# A helical minibinder against a TIGR03009 domain-containing protein

The starting design was an 86-residue minibinder with four helices, set against a TIGR03009 domain-containing protein from Verrucomicrobiota, possibly a single domain of it. Nothing was tested at the bench: all structures and effects on binding are model predictions.

Target sequence: MKRFILLVLSLCISNFAFAQDPAAQVDNIKFKNLSDDWVEMEVQIRANRNLAPDAKNERFVDNIKVLGYFAYVRDRNARTFDFYKAKVEVISIEQGKTENVYFYMPGIVVKRDRLPKEPPYYFVALEINGQVLPIDSRAYSKSTLNDDTIRSMKTKADAESEPNDFILMPSYNAPLALIGARPSKMAPLIRREPKE

Starting design: SNLNLGEILSLALRILEYFGKEKLADKFFNNILYFAYEMDEDTYKETLKLIKELKEVVKNDKEASKAADEIEKAFKEIYEEYKESQ

Predicted structure:
Amino acid sequence: MKRFILLVLSLCISNFAFAQDPAAQVDNIKFKNLSDDWVEMEVQIRANRNLAPDAKNERFVDNIKVLGYFAYVRDRNARTFDFYKAKVEVISIEQGKTENVYFYMPGIVVKRDRLPKEPPYYFVALEINGQVLPIDSRAYSKSTLNDDTIRSMKTKADAESEPNDFILMPSYNAPLALIGARPSKMAPLIRREPKE
Amino acid sequence: SNLNLGEILSLALRILEYFGKEKLADKFFNNILYFAYEMDEDTYKETLKLIKELKEVVKNDKEASKAADEIEKAFKEIYEEYKESQ
């Protein structure tokens, strides 16, 4: 029972435990309808400083894994969800700069399932060197509630997303004609495809 | 009460996981997440049923029972305030 008491007390602890900025952070998320019912999620990422002790250059934050998660209601009576996830890896972002990462929901899925432009539940997590960076409210929908909910959503999505795996697309899997030309703000990505 | 929906969910999940009630914890997660977006009466009533189940799980633990009572109070207050704003 001491563990339960500690759980209750930890819920009441102040949120001001961190004094310094994380290596990178999500500054903004926007959703846009594209032609043929495609939906684009734009994730704006800001690099603050490379905090790795062996950083080649502290002014460049490297190898930023960007994990995007969506959830939509599947069955309102059972209150079940359909989960979608995608991951990309950004090569590098210079300190003090912002770059954009994009995820795409295919138009046929949006049309078939009558999905809203903005998923009711979404979050973006950033990971560097196997460590998930701190997540603030700019990185998730209001209905996702808090960090503990994100952990639970991630666990649930990882267990239940298999029917929808690879449906949510990084930019390099989406049709180029649909995406169009992108400005220099588009982050260069490491394309990591699993081998057969 | 001072608890918001996220804090209610976090506390309920931690209690239910401690007591080994994984299926009930999953139902709590789904209902609170759905309620956070829809704020509908049916989900409100269903979640109150889940809170009654939580209270039964923890009835022999004084600290957990106190936490479950606070969850119920806070959850009702959130819905009451929402209804007044409509």
């Amino acid at each position: 029972m001491k563990r339960f008491i500690l759980l209750v007390l930890s819920l009441c602890i102040s949120n001001f435990a961190f004094a310094q900025d994380p290596a990178a952070q999500v500054d903004n998320i926007k959703f846009k309808n594209l032609s043929d019912d495609w939906v684009e999620m734009e994730v704006q990422i800001r690099a603050n400083r490379n905090l790795a002790p062996d950083a080649k250059n502290e002014r460049f934050v490297d190898n930023i894994k960007v994990l995007g998660y969506f959830a939509y209601v599947r069955d309102r009576n059972a209150r079940t969800f359909d989960f979608y996830k995608a991951k990309v890896e950004v090569i590098s972002i210079e300190q003090g700069k912002t770059e954009n990462v994009y995820f795409y929901m295919p138009g046929i899925v949006v049309k078939r399932d009558r999905l809203p432009k903005e998923p009711p539940y979404y979050f973006v997590a950033l990971e560097i060197n196997g460590q998930v960076l701190p997540i603030d409210s700019r990185a998730y929908s209001k209905s996702t509630l808090n960090d503990d909910t994100i952990r639970s959503m991630k666990t649930k999505a990882d267990a239940e997303s298999e029917p929808n795996d690879f449906i949510l697309m990084p930019s390099y899997n989406a049709p180029l004609a649909l995406i169009g030309a992108r400005p220099s703000k588009m982050a260069p990505l490491i394309r990591r495809e699993p081998k057969e | 009460s001072n608890l918001n929906l996220g804090e209610i969910l976090s506390l309920a999940l931690r209690i239910l996981e401690y007591f080994g009630k994984e299926k009930l914890a999953d139902k709590f997660f789904n209902n609170i997440l759905y309620f956070a977006y829809e704020m509908d009466e049916d989900t409100y009533k269903e979640t109150l049923k889940l809170i009654k189940e939580l209270k039964e799980v923890v009835k022999n633990d004084k600290e957990a029972s106190k936490a479950a009572d606070e969850i119920e109070k806070a959850f009702k207050e959130i819905y009451e305030e929402y209804k007044e704003s409509q």

Binder helix 2 lay across the site, with F29 against the target's helical residues S152, M153 and K156, and L33 against its strand residues F81 and Y121. Helix 1 ran beside target L145, N146 and D148. Each mutant was compared with the baseline, the best design up to that point.

## 1. D26S/Y37E

In helix 2, D26 had formed a salt bridge with target K156 while lying near the like-charged E160, and Y37 had rested on target P120, Y121 and S143. The pair produced a predicted gain and became the baseline.

The binder settled differently, with S26 hydrogen-bonded to K156 and E37 still against P120 and Y121. Binder N30 gained hydrogen bonds to the R79 backbone and K156. Serine may have helped by keeping a polar partner for K156 without repelling E160, though neither mutation was tried alone.

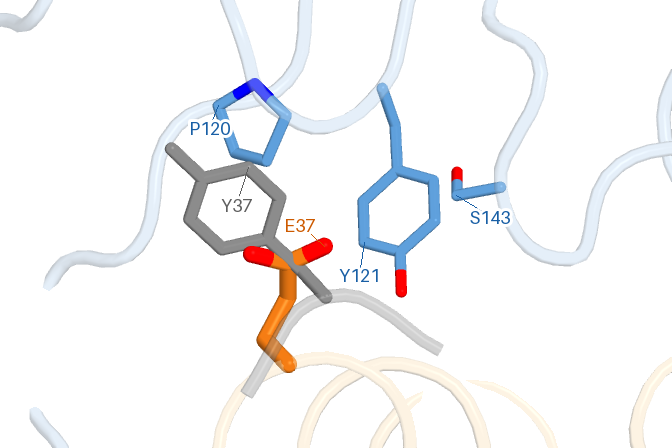
Y37E beside target P120, Y121 and S143, with the old side chain gray, the new one orange and target residues blue. These views use one predicted model apiece and draw its polar contacts as dashes; only those that persist from model to model count as bonds in the text.

## 2. S26E/A36T

S26 had hydrogen-bonded to target K156, while A36, farther along helix 2, had grazed target Y121 and T144. The modelled interaction became much weaker.

E26 restored the salt bridge but also the charge conflict with target E160. T36 met target S143 and L145, while binder N30 lost both new hydrogen bonds. The added contacts apparently did not repay that repulsion and rearrangement.

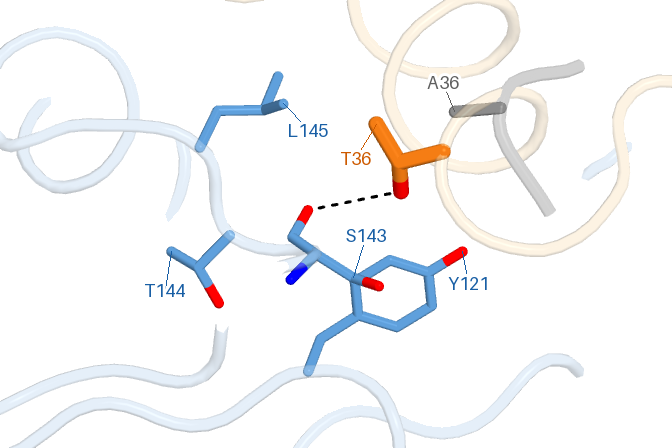
A36T with target Y121, S143, T144 and L145.

## 3. K27D/N30D/L33M

Within helix 2, K27 had lacked a lasting partner, N30 had contacted target R79, F81 and K156, and L33 had lain against target F81, Y121 and T144. The result was a large predicted loss.

D30 formed a salt bridge with K156 and M33 additionally reached target L145, while D27 stayed unengaged. However, D30 gave up F81 and R79, and binder Y34 lost its hydrogen bonds to the backbone of target R74, D75 and T80. This looser hold on the strands may have contributed.

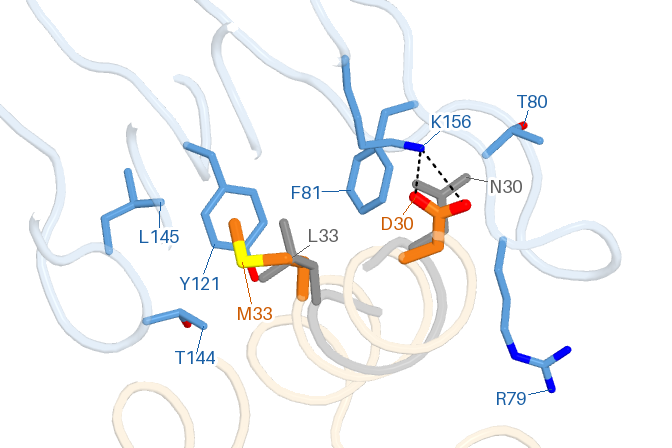
L33M and N30D with target R79, F81, Y121, L145 and K156.

## 4. F29M/Y34M/E37K

F29 had covered target S152, M153 and K156. Y34 had nestled among target V73, R76, R79, T80 and F81, and E37 had adjoined target P120 and Y121. This mutant was expected to be a far weaker binder.

No reliable placement emerged, so its contacts were unknown. Removing two aromatic rings while reversing a charge plausibly took too much support from helix 2.

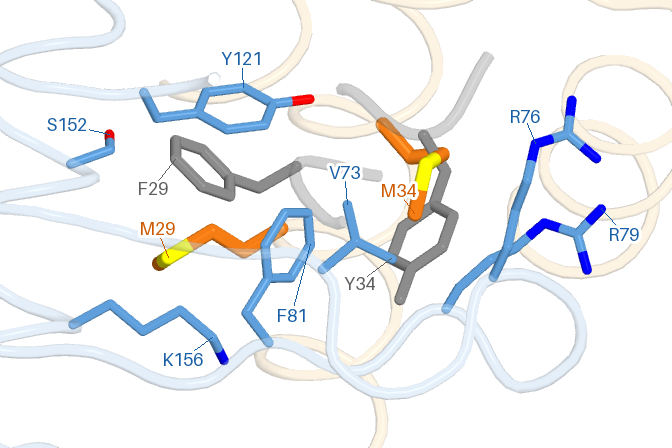
Y34M and F29M with target V73, R76, R79, F81, S152 and K156.

## 5. F29S/E46W/E70L

F29 had been seated against the target's helix, whereas E46 in helix 3 had only brushed target R79 and E70 in helix 4 had no regular partner. Predicted binding fell sharply.

The model could not position the binder with confidence. Losing the ring at 29 seemed the likeliest cause, since serine offers little nonpolar surface, though two acidic residues had also become hydrophobic.

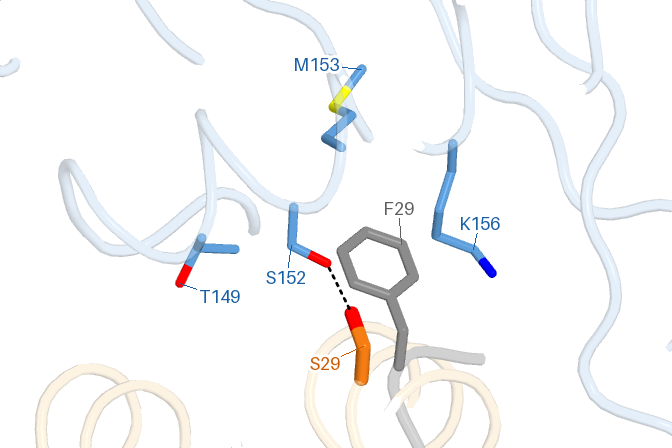
F29S with target T149, S152, M153 and K156.

## 6. L5I/L13I

These helix 1 leucines had made only glancing contact, L5 with target T144 and L13 with target S152. The modelled interaction weakened greatly.

The isoleucines kept the same faint contacts, leaving the loss unexplained at the interface. Isoleucine branches closer to the backbone and may have suited the binder's helix less well.

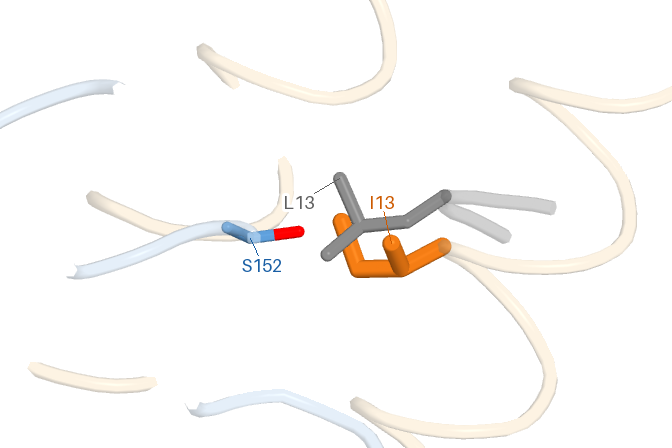
L13I beside target S152.

## 7. F29W/N30D/L33M

F29 had faced target S152, M153 and K156; N30 had linked target R79, F81 and K156; and L33 had met target F81, Y121 and T144. A predicted gain followed, and all three mutations entered the baseline.

W29 reached target F81 and F83, retained M153 and K156, and hydrogen-bonded to the T149 backbone. D30 paired with K156 while keeping F81, and M33 added T149.

Mutant 3 had shared N30D/L33M and the loss of binder Y34's backbone hydrogen bonds, so those alone could not explain its decline. The difference lay in adding F29W, omitting K27D, or both. Tryptophan was the more persuasive explanation, as its larger ring spanned the target's strands and helix while donating a hydrogen bond.

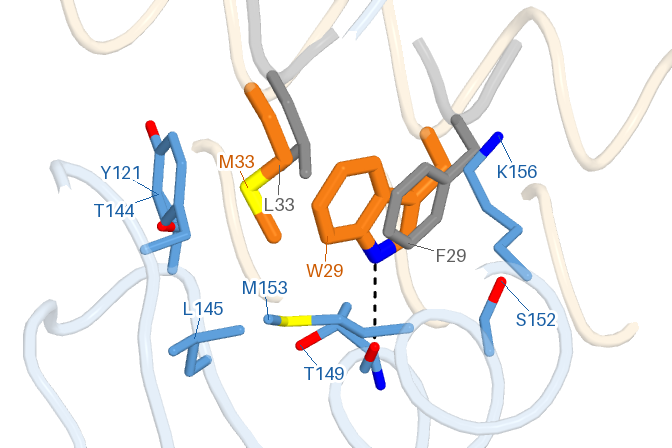
F29W and L33M with target Y121, T144, T149, M153 and K156.

## 8. A25K/E53K

Neither A25 in helix 2 nor E53 in helix 3 had consistently touched the target. The mutant showed a large predicted loss.

Its placement was uncertain, and no earlier contact accounted for the result. The shift toward positive charge might have disturbed the binder or disfavored a site rich in basic residues.

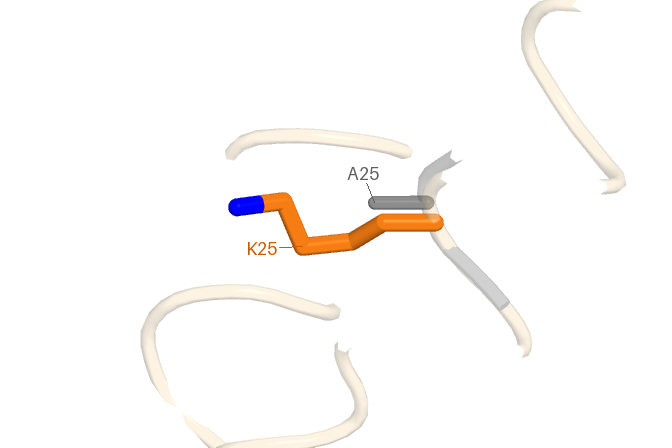
A25K, with no target residue near enough to draw.

## 9. R14V/Y34F/E63D

R14 in helix 1 had formed a salt bridge with target D148, and Y34 had lain against target V73, R76, R79 and F81. E63 in helix 4 had been unengaged. The modelled interaction was far weaker.

F34 retained the ring contacts and D63 remained free, but V14 lost D148. The binder moved, breaking the hydrogen bond between its G6 backbone and target N146 and bringing its E7 near the like-charged D148. This suggested that helix 1 had lost an anchor.

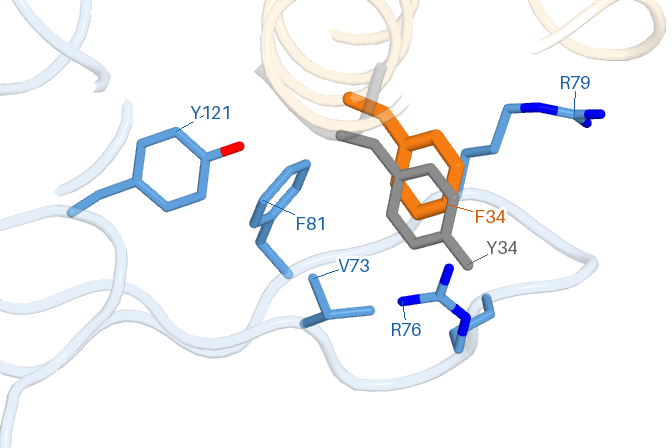
Y34F with target V73, R76, R79, F81 and Y121.

## 10. S10L/E17R/A67V

In helix 1, S10 had hydrogen-bonded to target N146 and touched D148, while E17 had skimmed target R151. A67 in helix 4 had no stable contact. A much weaker binder was expected.

L10 touched D148 without the hydrogen bond, and neither R17 nor V67 engaged. The binder shifted, separating its G6 from N146 and its L9 and L13 from target T149. Leucine was probably too bulky and nonpolar for this close, polar contact.

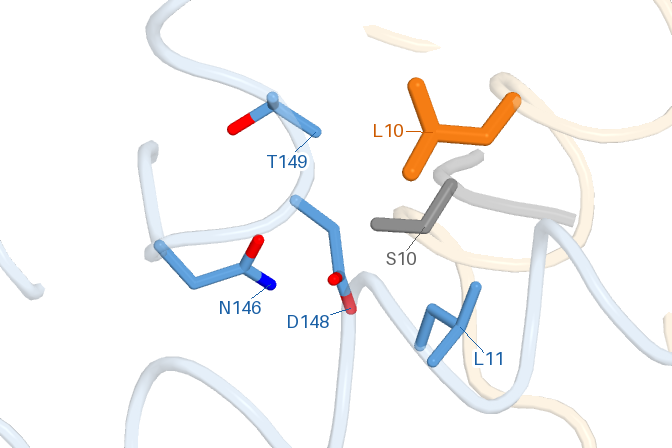
S10L with target L11, N146, D148 and T149.

## 11. S10N/D42E/A64K

S10 had sat against target N146 and D148, D42 in helix 3 had grazed target R79, and A64 in helix 4 had lacked a partner. The predicted loss was large.

No dependable binding geometry was found. Asparagine is polar but larger than serine, so size may matter at position 10, although the accompanying mutations prevented a firm conclusion.

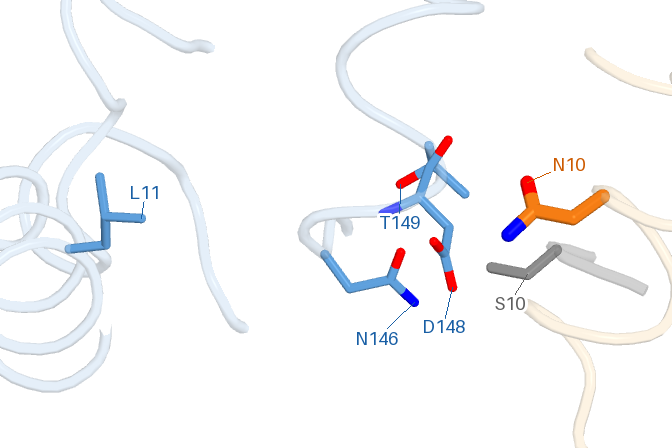
S10N with target L11, N146, D148 and T149.

## 12. M33W/A36R/A67F

M33 had fitted among target F81, Y121, T144 and T149, with A36 lightly touching Y121 and T144 and A67 unengaged. Modelled binding deteriorated steeply.

The arrangement of the complex was left in doubt. All three side chains had grown, and those at 33 and 36 may have crowded helix 2 off the target.

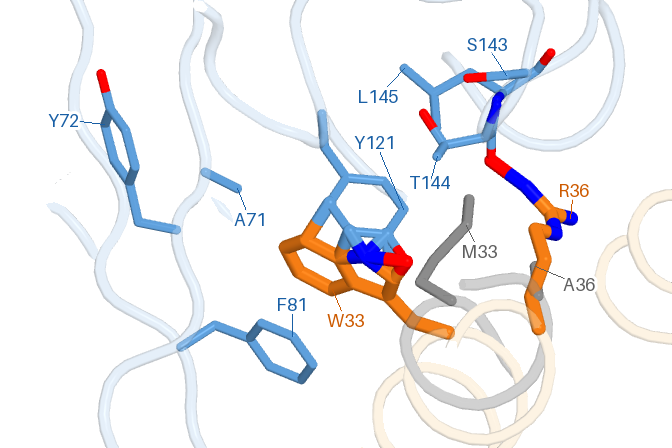
M33W and A36R with target F81, Y121, S143, T144 and L145.

## 13. L9Q/E37R/D42E

L9 in helix 1 had leaned on target T149, and D42 had brushed target R79. E37 had contacted target P120 and Y121 and, in this baseline, formed a salt bridge with K142. The combination gave a large predicted loss.

The binder had no convincing placement. Arginine would put a positive charge near K142, and glutamine would make a nonpolar position polar; either could have been costly.

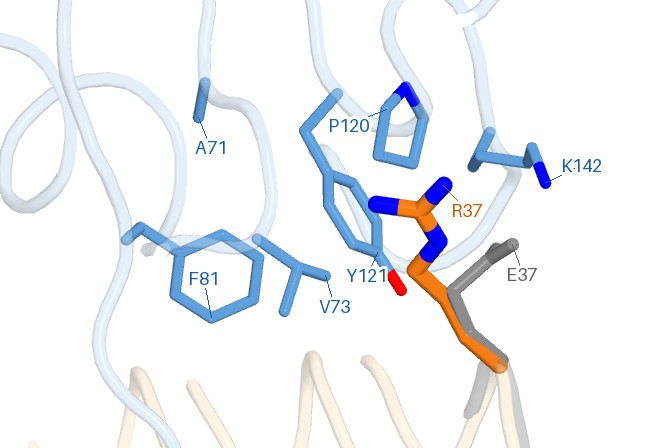
E37R laid onto the earlier design's pose, with target V73, F81, P120, Y121 and K142.

## 14. Y34W/E37K/D42E

Y34 had met target V73, R76, R79 and F81, E37 had paired with target K142, and D42 had lain at the fringe of R79. The mutant was expected to bind far more weakly.

Its position could not be established. Every mutant with a basic residue at 37 had fared badly, consistent with charge repulsion. Yet tryptophan might have crowded position 34, and D42E had also appeared only in weaker mutants.

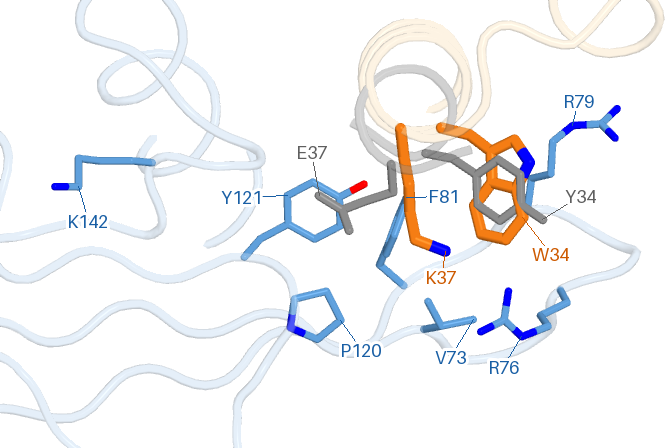
Y34W and E37K with target V73, R76, R79, P120, Y121 and K142.

## 15. L9A/Y18F/A25K

L9 had rested against target T149, while neither Y18 in helix 1 nor A25 in helix 2 had a persistent partner. The modelled interaction grew stronger, making this the baseline.

A9 grazed target L145 and T149, K25 grazed target S152, and F18 stayed unengaged. Binder W29 gained packing against T149 and S152, perhaps because the smaller alanine left it room. A25K was evidently tolerable here, which cast suspicion on E53K in mutant 8.

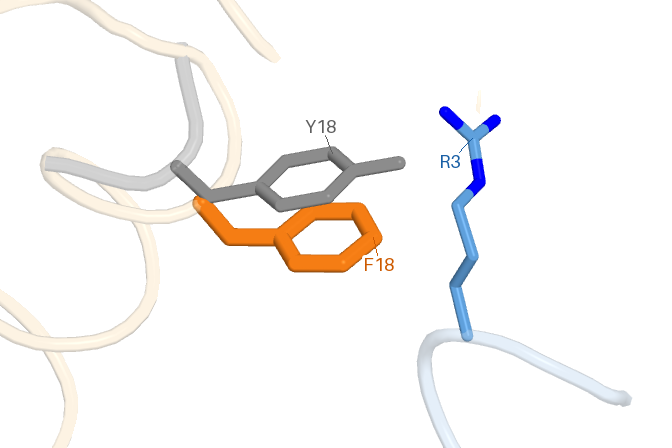
Y18F beside target R3.

## 16. R14Q/I15L/E17Y

R14 had bridged to target D148 while lying near the like-charged R151; its helix 1 neighbors I15 and E17 had no lasting contacts. A large predicted loss resulted.

The model offered no trustworthy complex. As with R14V, removing the charge that paired with D148 was a plausible cause, though never isolated.

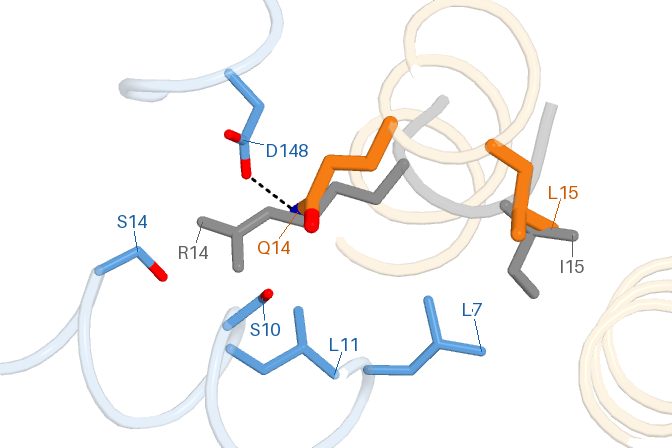
R14Q and I15L with target L7, S10, L11, S14 and D148.

## The final design and the target's preferences

Mutant 15 was the best overall, carrying L9A/Y18F/A25K/D26S/F29W/N30D/L33M/Y37E. It had a confidently modelled interface and was expected to be a much stronger binder than the start.

Final design: SNLNLGEIASLALRILEFFGKEKLKSKFWDNIMYFAEEMDEDTYKETLKLIKELKEVVKNDKEASKAADEIEKAFKEIYEEYKESQ

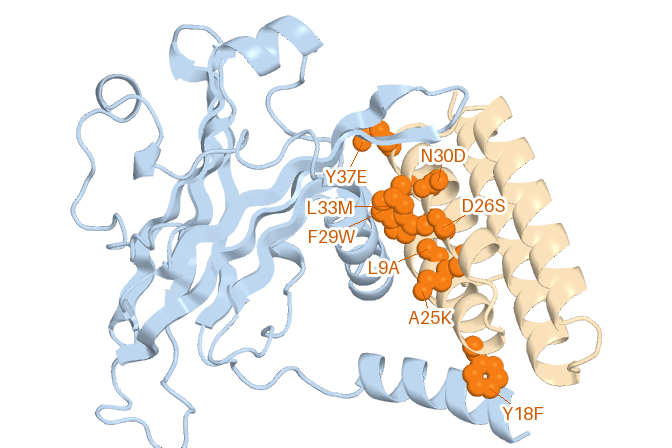
The final complex, with the target pale blue, the binder pale orange and side chains that differ from the start as orange spheres.

The predictions favored a nonpolar center on binder helix 2: tryptophan at 29 between target F81, F83 and M153, flexible methionine at 33 against F81 and Y121, and tyrosine at 34 beside V73, R76 and R79. Around it, they favored polar partners for the target's basic residues, with binder S26 and D30 at K156, and E38 and D40 at R76. Glutamate suited position 37, beside target P120 and Y121, and alanine suited 36. On helix 1, they favored alanine at 9, a small hydrogen-bonding serine at 10, and arginine at 14 facing target D148.

Because mutations always came in groups, these preferences remained inferences. The predictions argued against an acid at 26, a base at 37, larger residues at 10 or 36, tryptophan at 33, isoleucines at 5 and 13 together, and giving up the ring at 29, the tyrosine at 34 or the positive charge at 14.